A binder for this site on a carrier domain-containing protein from the Terrabacteria group faces a mixed chemical problem. The helices and loops expose acidic side chains, hydrophobic surface and backbone polar groups close together. Covering the hydrophobic parts is generally favorable, but polar groups that lose their water need new partners.

Target sequence: MSLLARVTFCLCSQFMGSQSMSSVLDRITQLIDENLEVDGQPLGRPLDIDINIADAGVPSGDIIAFWKLVNEEFGIEISGEDFAELLTVRSLIKYLETHAG

Starting antibody Fv: VH: EVQLQESGPSLVKPSQTLSLTCSVTGDSVTKYSRSWIRKFPGNKLEYMGYISPKDKTKYHPSLKSRISITRDTSKNQYYLQLNSVTTEDTATYYCARYGRDYWGQGTSVTVSS VL: DIVLTQSPATLSVTPGDSVSLSCRASQSIIEGLHWYQQKSHESPRLLIKYADDLVSGIPSRFSGSGSGTDFTLSINSVETEDFGMYFCQQIFRRPLTFGGGTKLEIK

A model of the two together, with the target as the first chain:
Amino acid sequence: MSLLARVTFCLCSQFMGSQSMSSVLDRITQLIDENLEVDGQPLGRPLDIDINIADAGVPSGDIIAFWKLVNEEFGIEISGEDFAELLTVRSLIKYLETHAG
Amino acid sequence: EVQLQESGPSLVKPSQTLSLTCSVTGDSVTKYSRSWIRKFPGNKLEYMGYISPKDKTKYHPSLKSRISITRDTSKNQYYLQLNSVTTEDTATYYCARYGRDYWGQGTSVTVSS
Amino acid sequence: DIVLTQSPATLSVTPGDSVSLSCRASQSIIEGLHWYQQKSHESPRLLIKYADDLVSGIPSRFSGSGSGTDFTLSINSVETEDFGMYFCQQIFRRPLTFGGGTKLEIK
């Protein structure tokens, strides 16, 4: 399956999610795609949800900006200390599924 | 337009339970975390706690044994219950939305014999 | 608990003056600081999020700066409606805490 076909499939899945309420996974994937880079490159598709974004090399300033964006997206205020314990994508998704709508 | 409005008693006797209501209009009470903040005489503000969109609560540790924050989605309201009050609980109580971008007008509560 | 120390406690100025209000945290809170204004008989109003993000609808004469432990709210050319109390709040560590406030009053 070509890279272009995989990108097209991901976009279709996101549109289908928007028709019924986007999952936390879809919403976090969107924020990551739009806002996080390592050396000018996105973290990639498919996203490895076990990735730790600090260990992957995302600059600390961008991680702080991402924290702000997550709070705004989900209408909750994760403290900075709590967010620092949620730097794997899986842990962040689990937290948001438990606490946010 | 989003509005929050506190209501409840202005005078409560020591050892009683303080119960306050925040009525929300203009958005759903389930859309954002909802919080209670109080301002003591002398301008000291305290973040008391919140309830999340999924009914998870976090409370200030000093209040955890006697505070309860709940909501009623059908009335678009959320509530503060503070048990066993003392004169040290005399304050103006505010309800606020998540990032504190919207606040109620505040309600003054005096705890006195 | 993280203590926020605001200084000065009172700042007396003439409209048109430019001022800076200080908030110092007892430990690093990175950029996890909000600023509020509270005028007499009103509720607090959020001015600035995350140290330097000006809230929509707040006049551009307000700005915030700082990171770590030292934060500043600046008002360029104070207007008569700006007098009142100013509070900082940290959202880095629970319990979330506020500073003691700075009163901005007319000289």

The structures and outcomes here are all predictions, with no measured affinities behind them. Numbering is sequential along each chain, and antibody residues are marked heavy-chain or light-chain. Each step is compared with the reference, the best design so far.

## Step 1

Q: What do light-chain Asp53Trp and Ile91Met do together?

A: Predicted binding is much weaker, and both are dropped. In the reference, light-chain Ile91 rests against target Trp67 and Glu77 and shares a backbone hydrogen bond with Gly80, while light-chain Asp53 has no steady partner. The variant cannot be placed reliably, so its contacts offer no explanation.

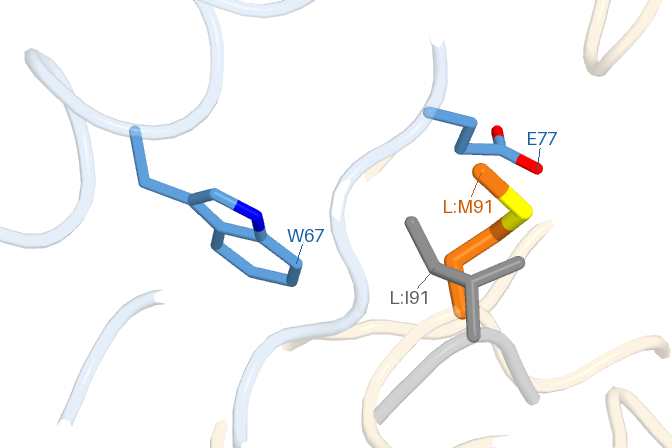
Light-chain Ile91Met is overlaid on the reference pose near target Trp67 and Glu77, with the old side chain gray, the new one orange and the target blue. Each close-up shows one of several predicted models, with close polar atoms joined by dashes; a bond that most other predictions lack is treated as absent in the text.

## Step 2

Q: How do light-chain Glu31Thr and Ile91Thr fare?

A: The calculation strongly disfavors them, and the reference stands. Light-chain position 31 loses its salt bridge to target Lys68. Light-chain Thr91 hydrogen-bonds to target Glu77 but gives up Trp67 and the Gly80 backbone bond, and light-chain Ile30 also leaves Trp67. Either substitution could be responsible.

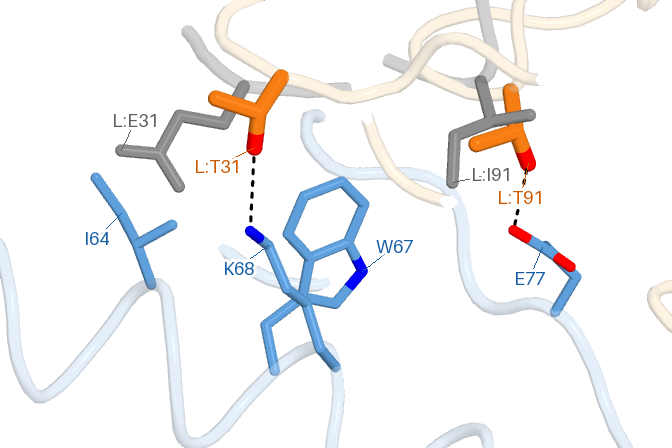
Light-chain Glu31Thr and Ile91Thr appear with target Ile64, Trp67, Lys68 and Glu77.

## Step 3

Q: What follows from heavy-chain Ser52Asn with light-chain Tyr50Leu?

A: Computed binding goes down sharply, so neither is kept. Heavy-chain Ser52 normally hydrogen-bonds to the backbone of target His99. Light-chain Tyr50 lies against target Trp67 and Lys68 and hydrogen-bonds to Asn71. No dependable pose emerges to separate the effects.

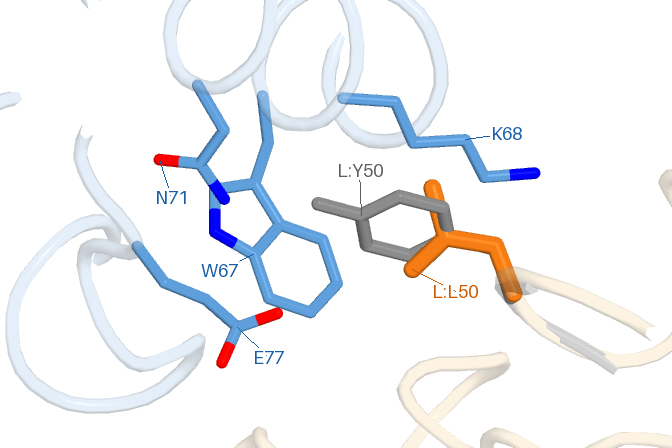
Light-chain Tyr50Leu is overlaid on the reference pose beside target Trp67, Lys68, Asn71 and Glu77.

## Step 4

Q: What does light-chain Arg93Met do?

A: Predicted binding is essentially unchanged, and the reference stays. Methionine still touches target Glu81 but cannot form arginine's salt bridge, while light-chain Arg94 gains a backbone hydrogen bond to that glutamate. The bridge may be worth little, or the new bond may offset its loss.

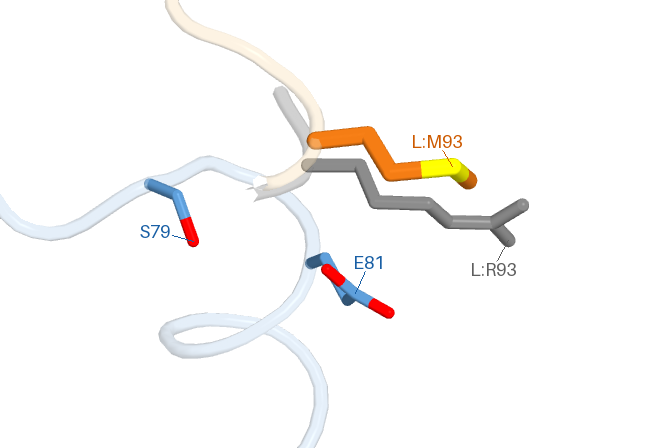
Light-chain Arg93Met is shown with target Ser79 and Glu81.

## Step 5

Q: And light-chain Arg93Gln?

A: Predicted binding is stronger, making this the reference. Glutamine stays against target Glu81 and replaces the salt bridge with a hydrogen bond. A neutral amide may offer a polar partner, which methionine lacks, at a lower desolvation cost than arginine.

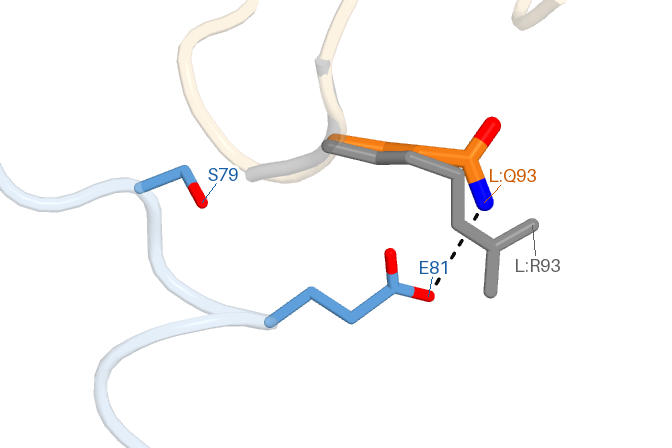
Light-chain Arg93Gln is shown with target Ser79 and Glu81.

## Step 6

Q: How does heavy-chain Tyr32Leu combine with light-chain Ile91Gly?

A: The pair is predicted to destabilize the complex greatly and is discarded. Heavy-chain Tyr32 ordinarily covers target Gly75, and glycine removes the light-chain side chain that meets target Trp67 and Glu77. A cavity or looser loop is plausible, but no reliable pose confirms either.

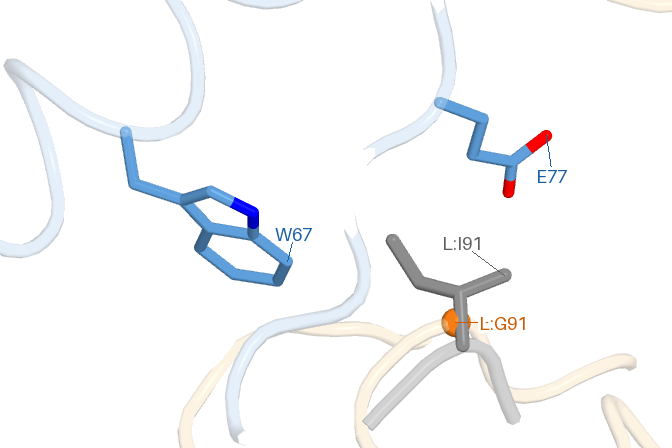
Light-chain Ile91Gly appears with target Trp67 and Glu77.

## Step 7

Q: What is the effect of light-chain Tyr50Ile?

A: Computed binding falls steeply, so tyrosine stays. The variant's placement is uncertain, but isoleucine offers neither a flat ring for target Trp67 and Lys68 nor a hydroxyl for Asn71. Leucine in step 3 lacks the same features, suggesting that they matter.

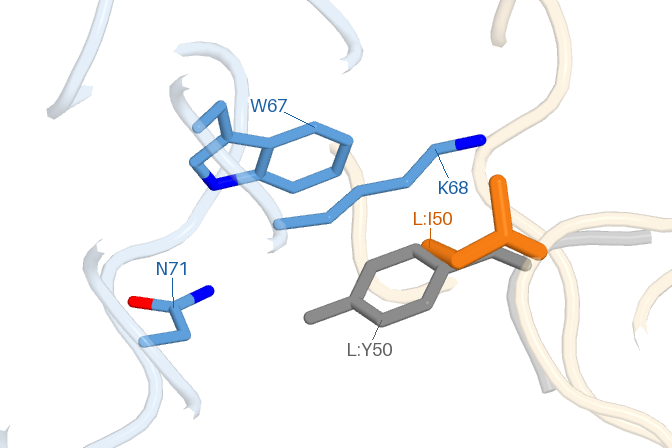
Light-chain Tyr50Ile is overlaid on the reference pose beside target Trp67, Lys68 and Asn71.

## Step 8

Q: How does heavy-chain Ser52Lys fare?

A: It is heavily disfavored by the calculation and set aside. Serine's short hydroxyl reaches the backbone of target His99, where a long, charged lysine may not fit. Without a trustworthy pose, that remains an inference.

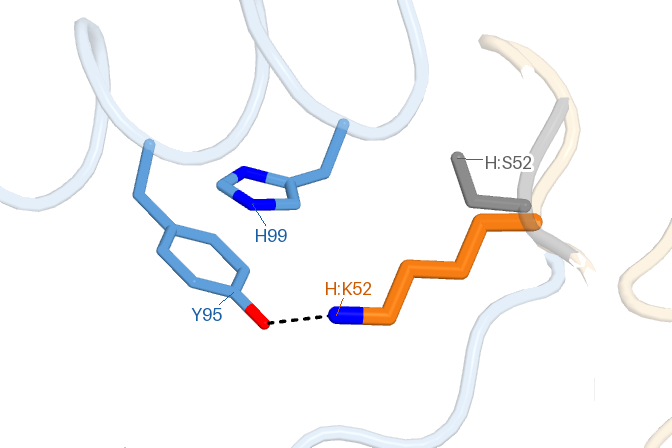
Heavy-chain Ser52Lys appears with target Tyr95 and His99.

## Step 9

Q: What happens with light-chain Phe92Pro?

A: Predicted binding is far weaker, and phenylalanine remains. It lies along target Gly80 and Glu81, bonding backbone to backbone with both. Proline has no backbone NH and restricts loop shape, so it may break this pairing, although the variant's pose is unresolved.

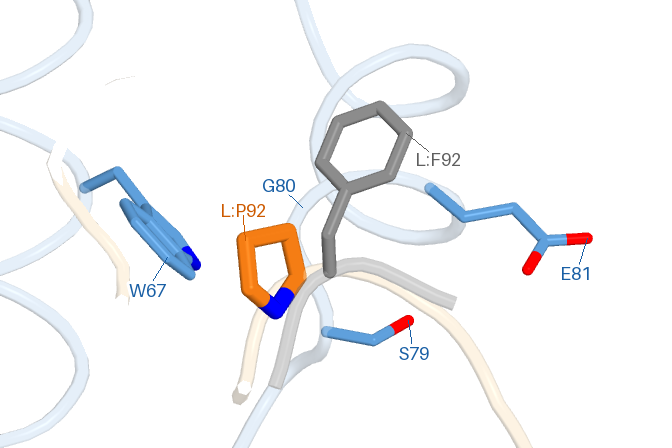
Light-chain Phe92Pro is shown with target Trp67, Ser79, Gly80 and Glu81.

## Step 10

Q: What do light-chain Lys49Val and Asp53Tyr do?

A: Computed binding drops a long way, and neither carries forward. Valine cannot reproduce the salt bridge from light-chain Lys49 to target Glu72. Light-chain Asp53 has no steady contact to lose, but with no reliable pose its replacement cannot be cleared of blame.

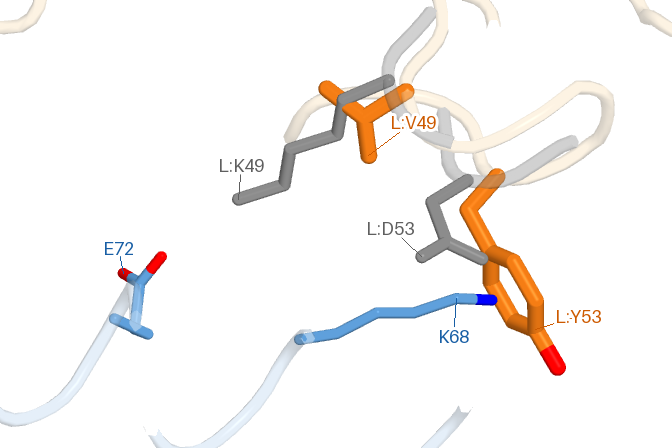
Light-chain Lys49Val and Asp53Tyr are overlaid on the reference pose near target Lys68 and Glu72.

## Step 11

Q: What follows from heavy-chain Ser33His with light-chain Ile30Trp?

A: Computed binding goes up, and both enter the reference. Heavy-chain His33 keeps the backbone bond to target Gly75 and contact with Ile76, and now touches Glu77 and hydrogen-bonds to its backbone. Light-chain Trp30 extends coverage from target Ile64 and Trp67 to Gly80 and Ala84. Both plausibly fill unused space, though neither is tested alone.

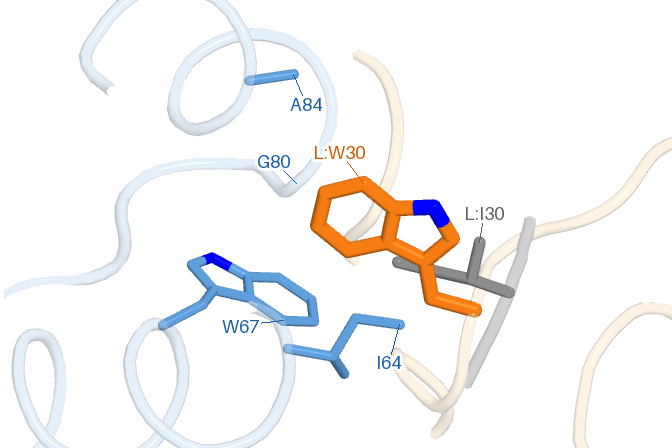
Light-chain Ile30Trp appears with target Ile64, Trp67, Gly80 and Ala84.

## Step 12

Q: How do light-chain Arg94Tyr and Leu96Phe fare?

A: They are predicted to stabilize the complex and join the reference. Light-chain Phe96 sits against target Glu77 and Ser79, where leucine only grazes Glu77. Light-chain Tyr94 merely brushes target Ser79 and loses arginine's salt bridge to Asp82, but heavy-chain Lys58 takes that over. Heavy-chain Tyr98 also gains a hydrogen bond to the target Glu72 backbone. The benefit may lie in this whole rearrangement.

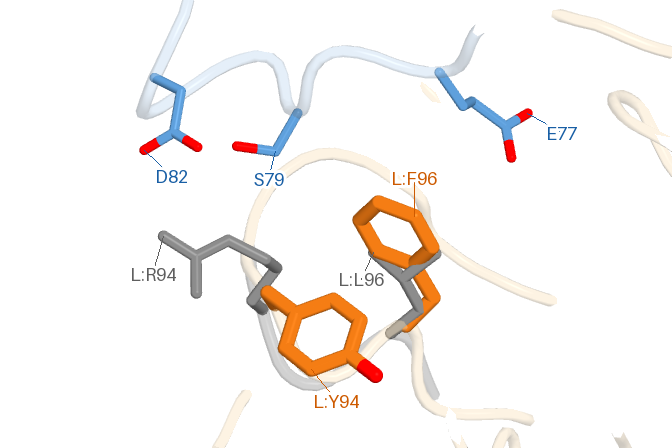
Light-chain Arg94Tyr and Leu96Phe appear with target Glu77, Ser79 and Asp82.

## Step 13

Q: What does light-chain Ile91Trp do?

A: Predicted binding is much weaker, so isoleucine stays. Tryptophan retains contact with target Glu77 and the Gly80 backbone bond but loses Trp67. Light-chain His34 also loses its hydrogen bond to target Glu77, suggesting that the large ring disturbs its neighbors.

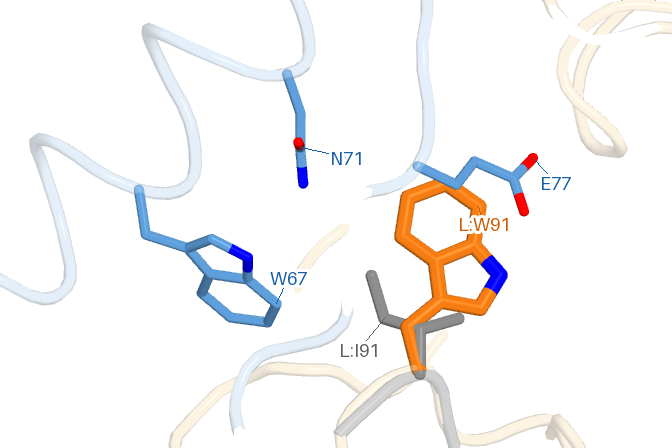
Light-chain Ile91Trp is shown with target Trp67, Asn71 and Glu77.

## Step 14

Q: What is the effect of light-chain Gly32Ile?

A: The calculation disfavors it, and the reference holds. Isoleucine presses against target Trp67, which glycine hardly reaches. However, light-chain Trp30 loses that contact, and heavy-chain Tyr98 loses hydrogen bonds to target Glu72 and the Asn71 backbone. The added bulk seems to displace better interactions.

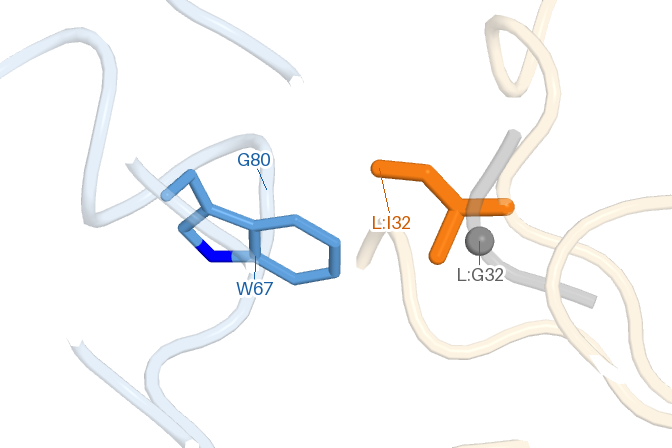
Light-chain Gly32Ile appears with target Trp67 and Gly80.

## Step 15

Q: What happens with heavy-chain Pro53Tyr and Tyr98Gln?

A: Computed binding goes down, and both are dropped. Heavy-chain Tyr53 leaves target Ile76 and hydrogen-bonds to the backbone of Ala100 and Gly101. Heavy-chain Gln98 bonds to the target Ile76 backbone but abandons Asn71, Glu72 and Glu77. Heavy-chain His33 trades target Glu77 for His99, to which heavy-chain Ser52 loses its bond. The gains, including a salt bridge from heavy-chain Arg100 to target Glu72, apparently do not cover the losses.

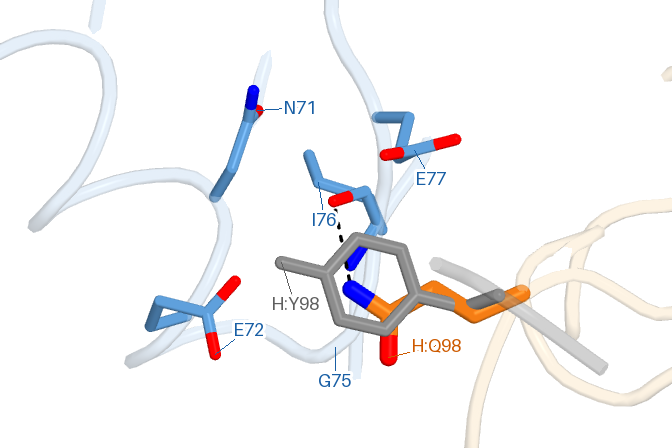
Heavy-chain Tyr98Gln is shown with target Asn71, Glu72, Gly75, Ile76 and Glu77.

## Step 16

Q: How does heavy-chain Tyr32Gly combine with light-chain Ile91Thr?

A: Predicted binding is weaker, leaving the reference unchanged. Glycine only skims target Gly75 and Ile76, heavy-chain His33 loses its backbone bond to Gly75, and heavy-chain Tyr98 leaves target Asn71. Light-chain Thr91 and Tyr50 gain hydrogen bonds to target Glu77, but threonine again misses Trp67. The new polar contacts appear insufficient to compensate.

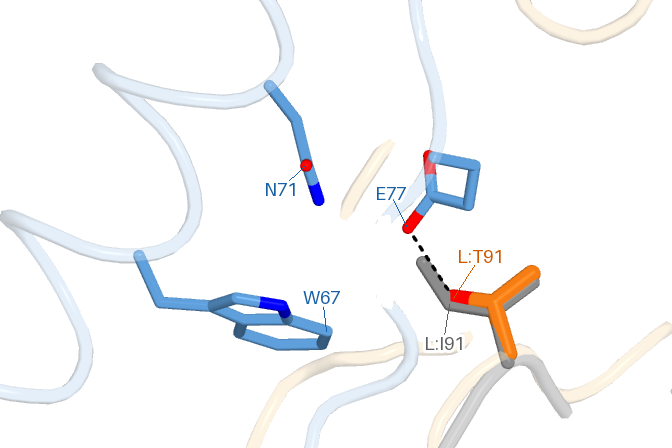
Light-chain Ile91Thr appears with target Trp67, Asn71 and Glu77.

## Step 17

Q: What do heavy-chain Ser52Thr and light-chain Ile91Trp do together?

A: They are predicted to destabilize the complex severely, and neither is kept. Threonine preserves the bond to the target His99 backbone. Tryptophan adds one to the target Glu77 backbone, but again costs the Trp67 contact and the bond from light-chain His34. Step 13 suggests that tryptophan alone could explain the drop.

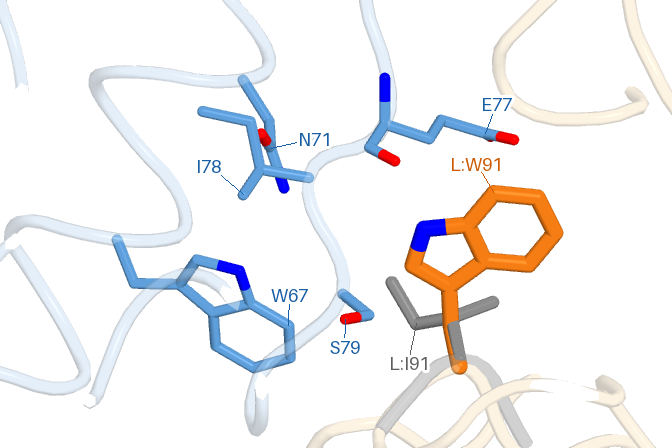
Light-chain Ile91Trp is shown with target Trp67, Asn71, Glu77, Ile78 and Ser79.

## What this target wants

The best design comes from step 12, with predicted binding far stronger than at the start and a confidently modelled interface. It carries heavy-chain Ser33His and light-chain Ile30Trp, Arg93Gln, Arg94Tyr and Leu96Phe.

Final sequence: VH: EVQLQESGPSLVKPSQTLSLTCSVTGDSVTKYHRSWIRKFPGNKLEYMGYISPKDKTKYHPSLKSRISITRDTSKNQYYLQLNSVTTEDTATYYCARYGRDYWGQGTSVTVSS VL: DIVLTQSPATLSVTPGDSVSLSCRASQSIWEGLHWYQQKSHESPRLLIKYADDLVSGIPSRFSGSGSGTDFTLSINSVETEDFGMYFCQQIFQYPFTFGGGTKLEIK

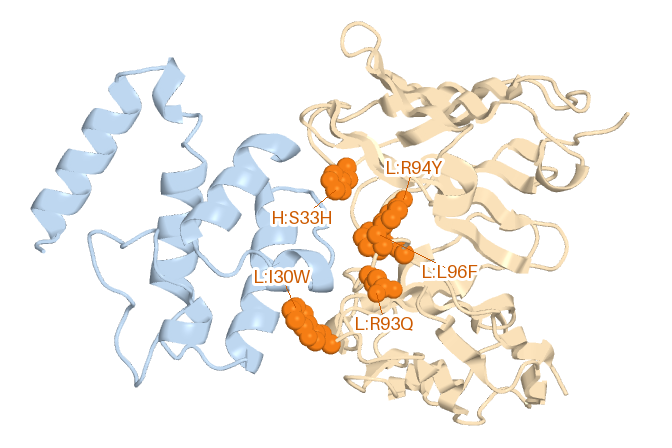
The final complex shows the target in pale blue and the binder in pale orange, with substituted side chains as orange spheres.

The predictions favor closely fitted hydrophobic cover around target Trp67, supplied by light-chain Trp30, Tyr50 and Ile91, with light-chain Gly32 leaving room. Along target Gly75 to Glu77 they favor rings: heavy-chain Tyr32, His33 and Tyr98, and light-chain Phe96. Several of these preferences rest only on paired substitutions.

In the favored design, target Lys68 pairs with light-chain Glu31, target Glu72 with light-chain Lys49, target Glu77 with heavy-chain Arg100 and light-chain His34, and target Asp82 with heavy-chain Lys58. Target Glu81 is best served by neutral light-chain Gln93. Small, polar heavy-chain Ser52 and the main chain of light-chain Phe92 satisfy exposed target backbone.

The calculation disfavors aliphatic replacements for light-chain Tyr50, proline at light-chain 92, bulk at light-chain 32, lysine at heavy-chain 52, and every tested design that replaces light-chain Ile91. Judge each new contact by what it displaces elsewhere.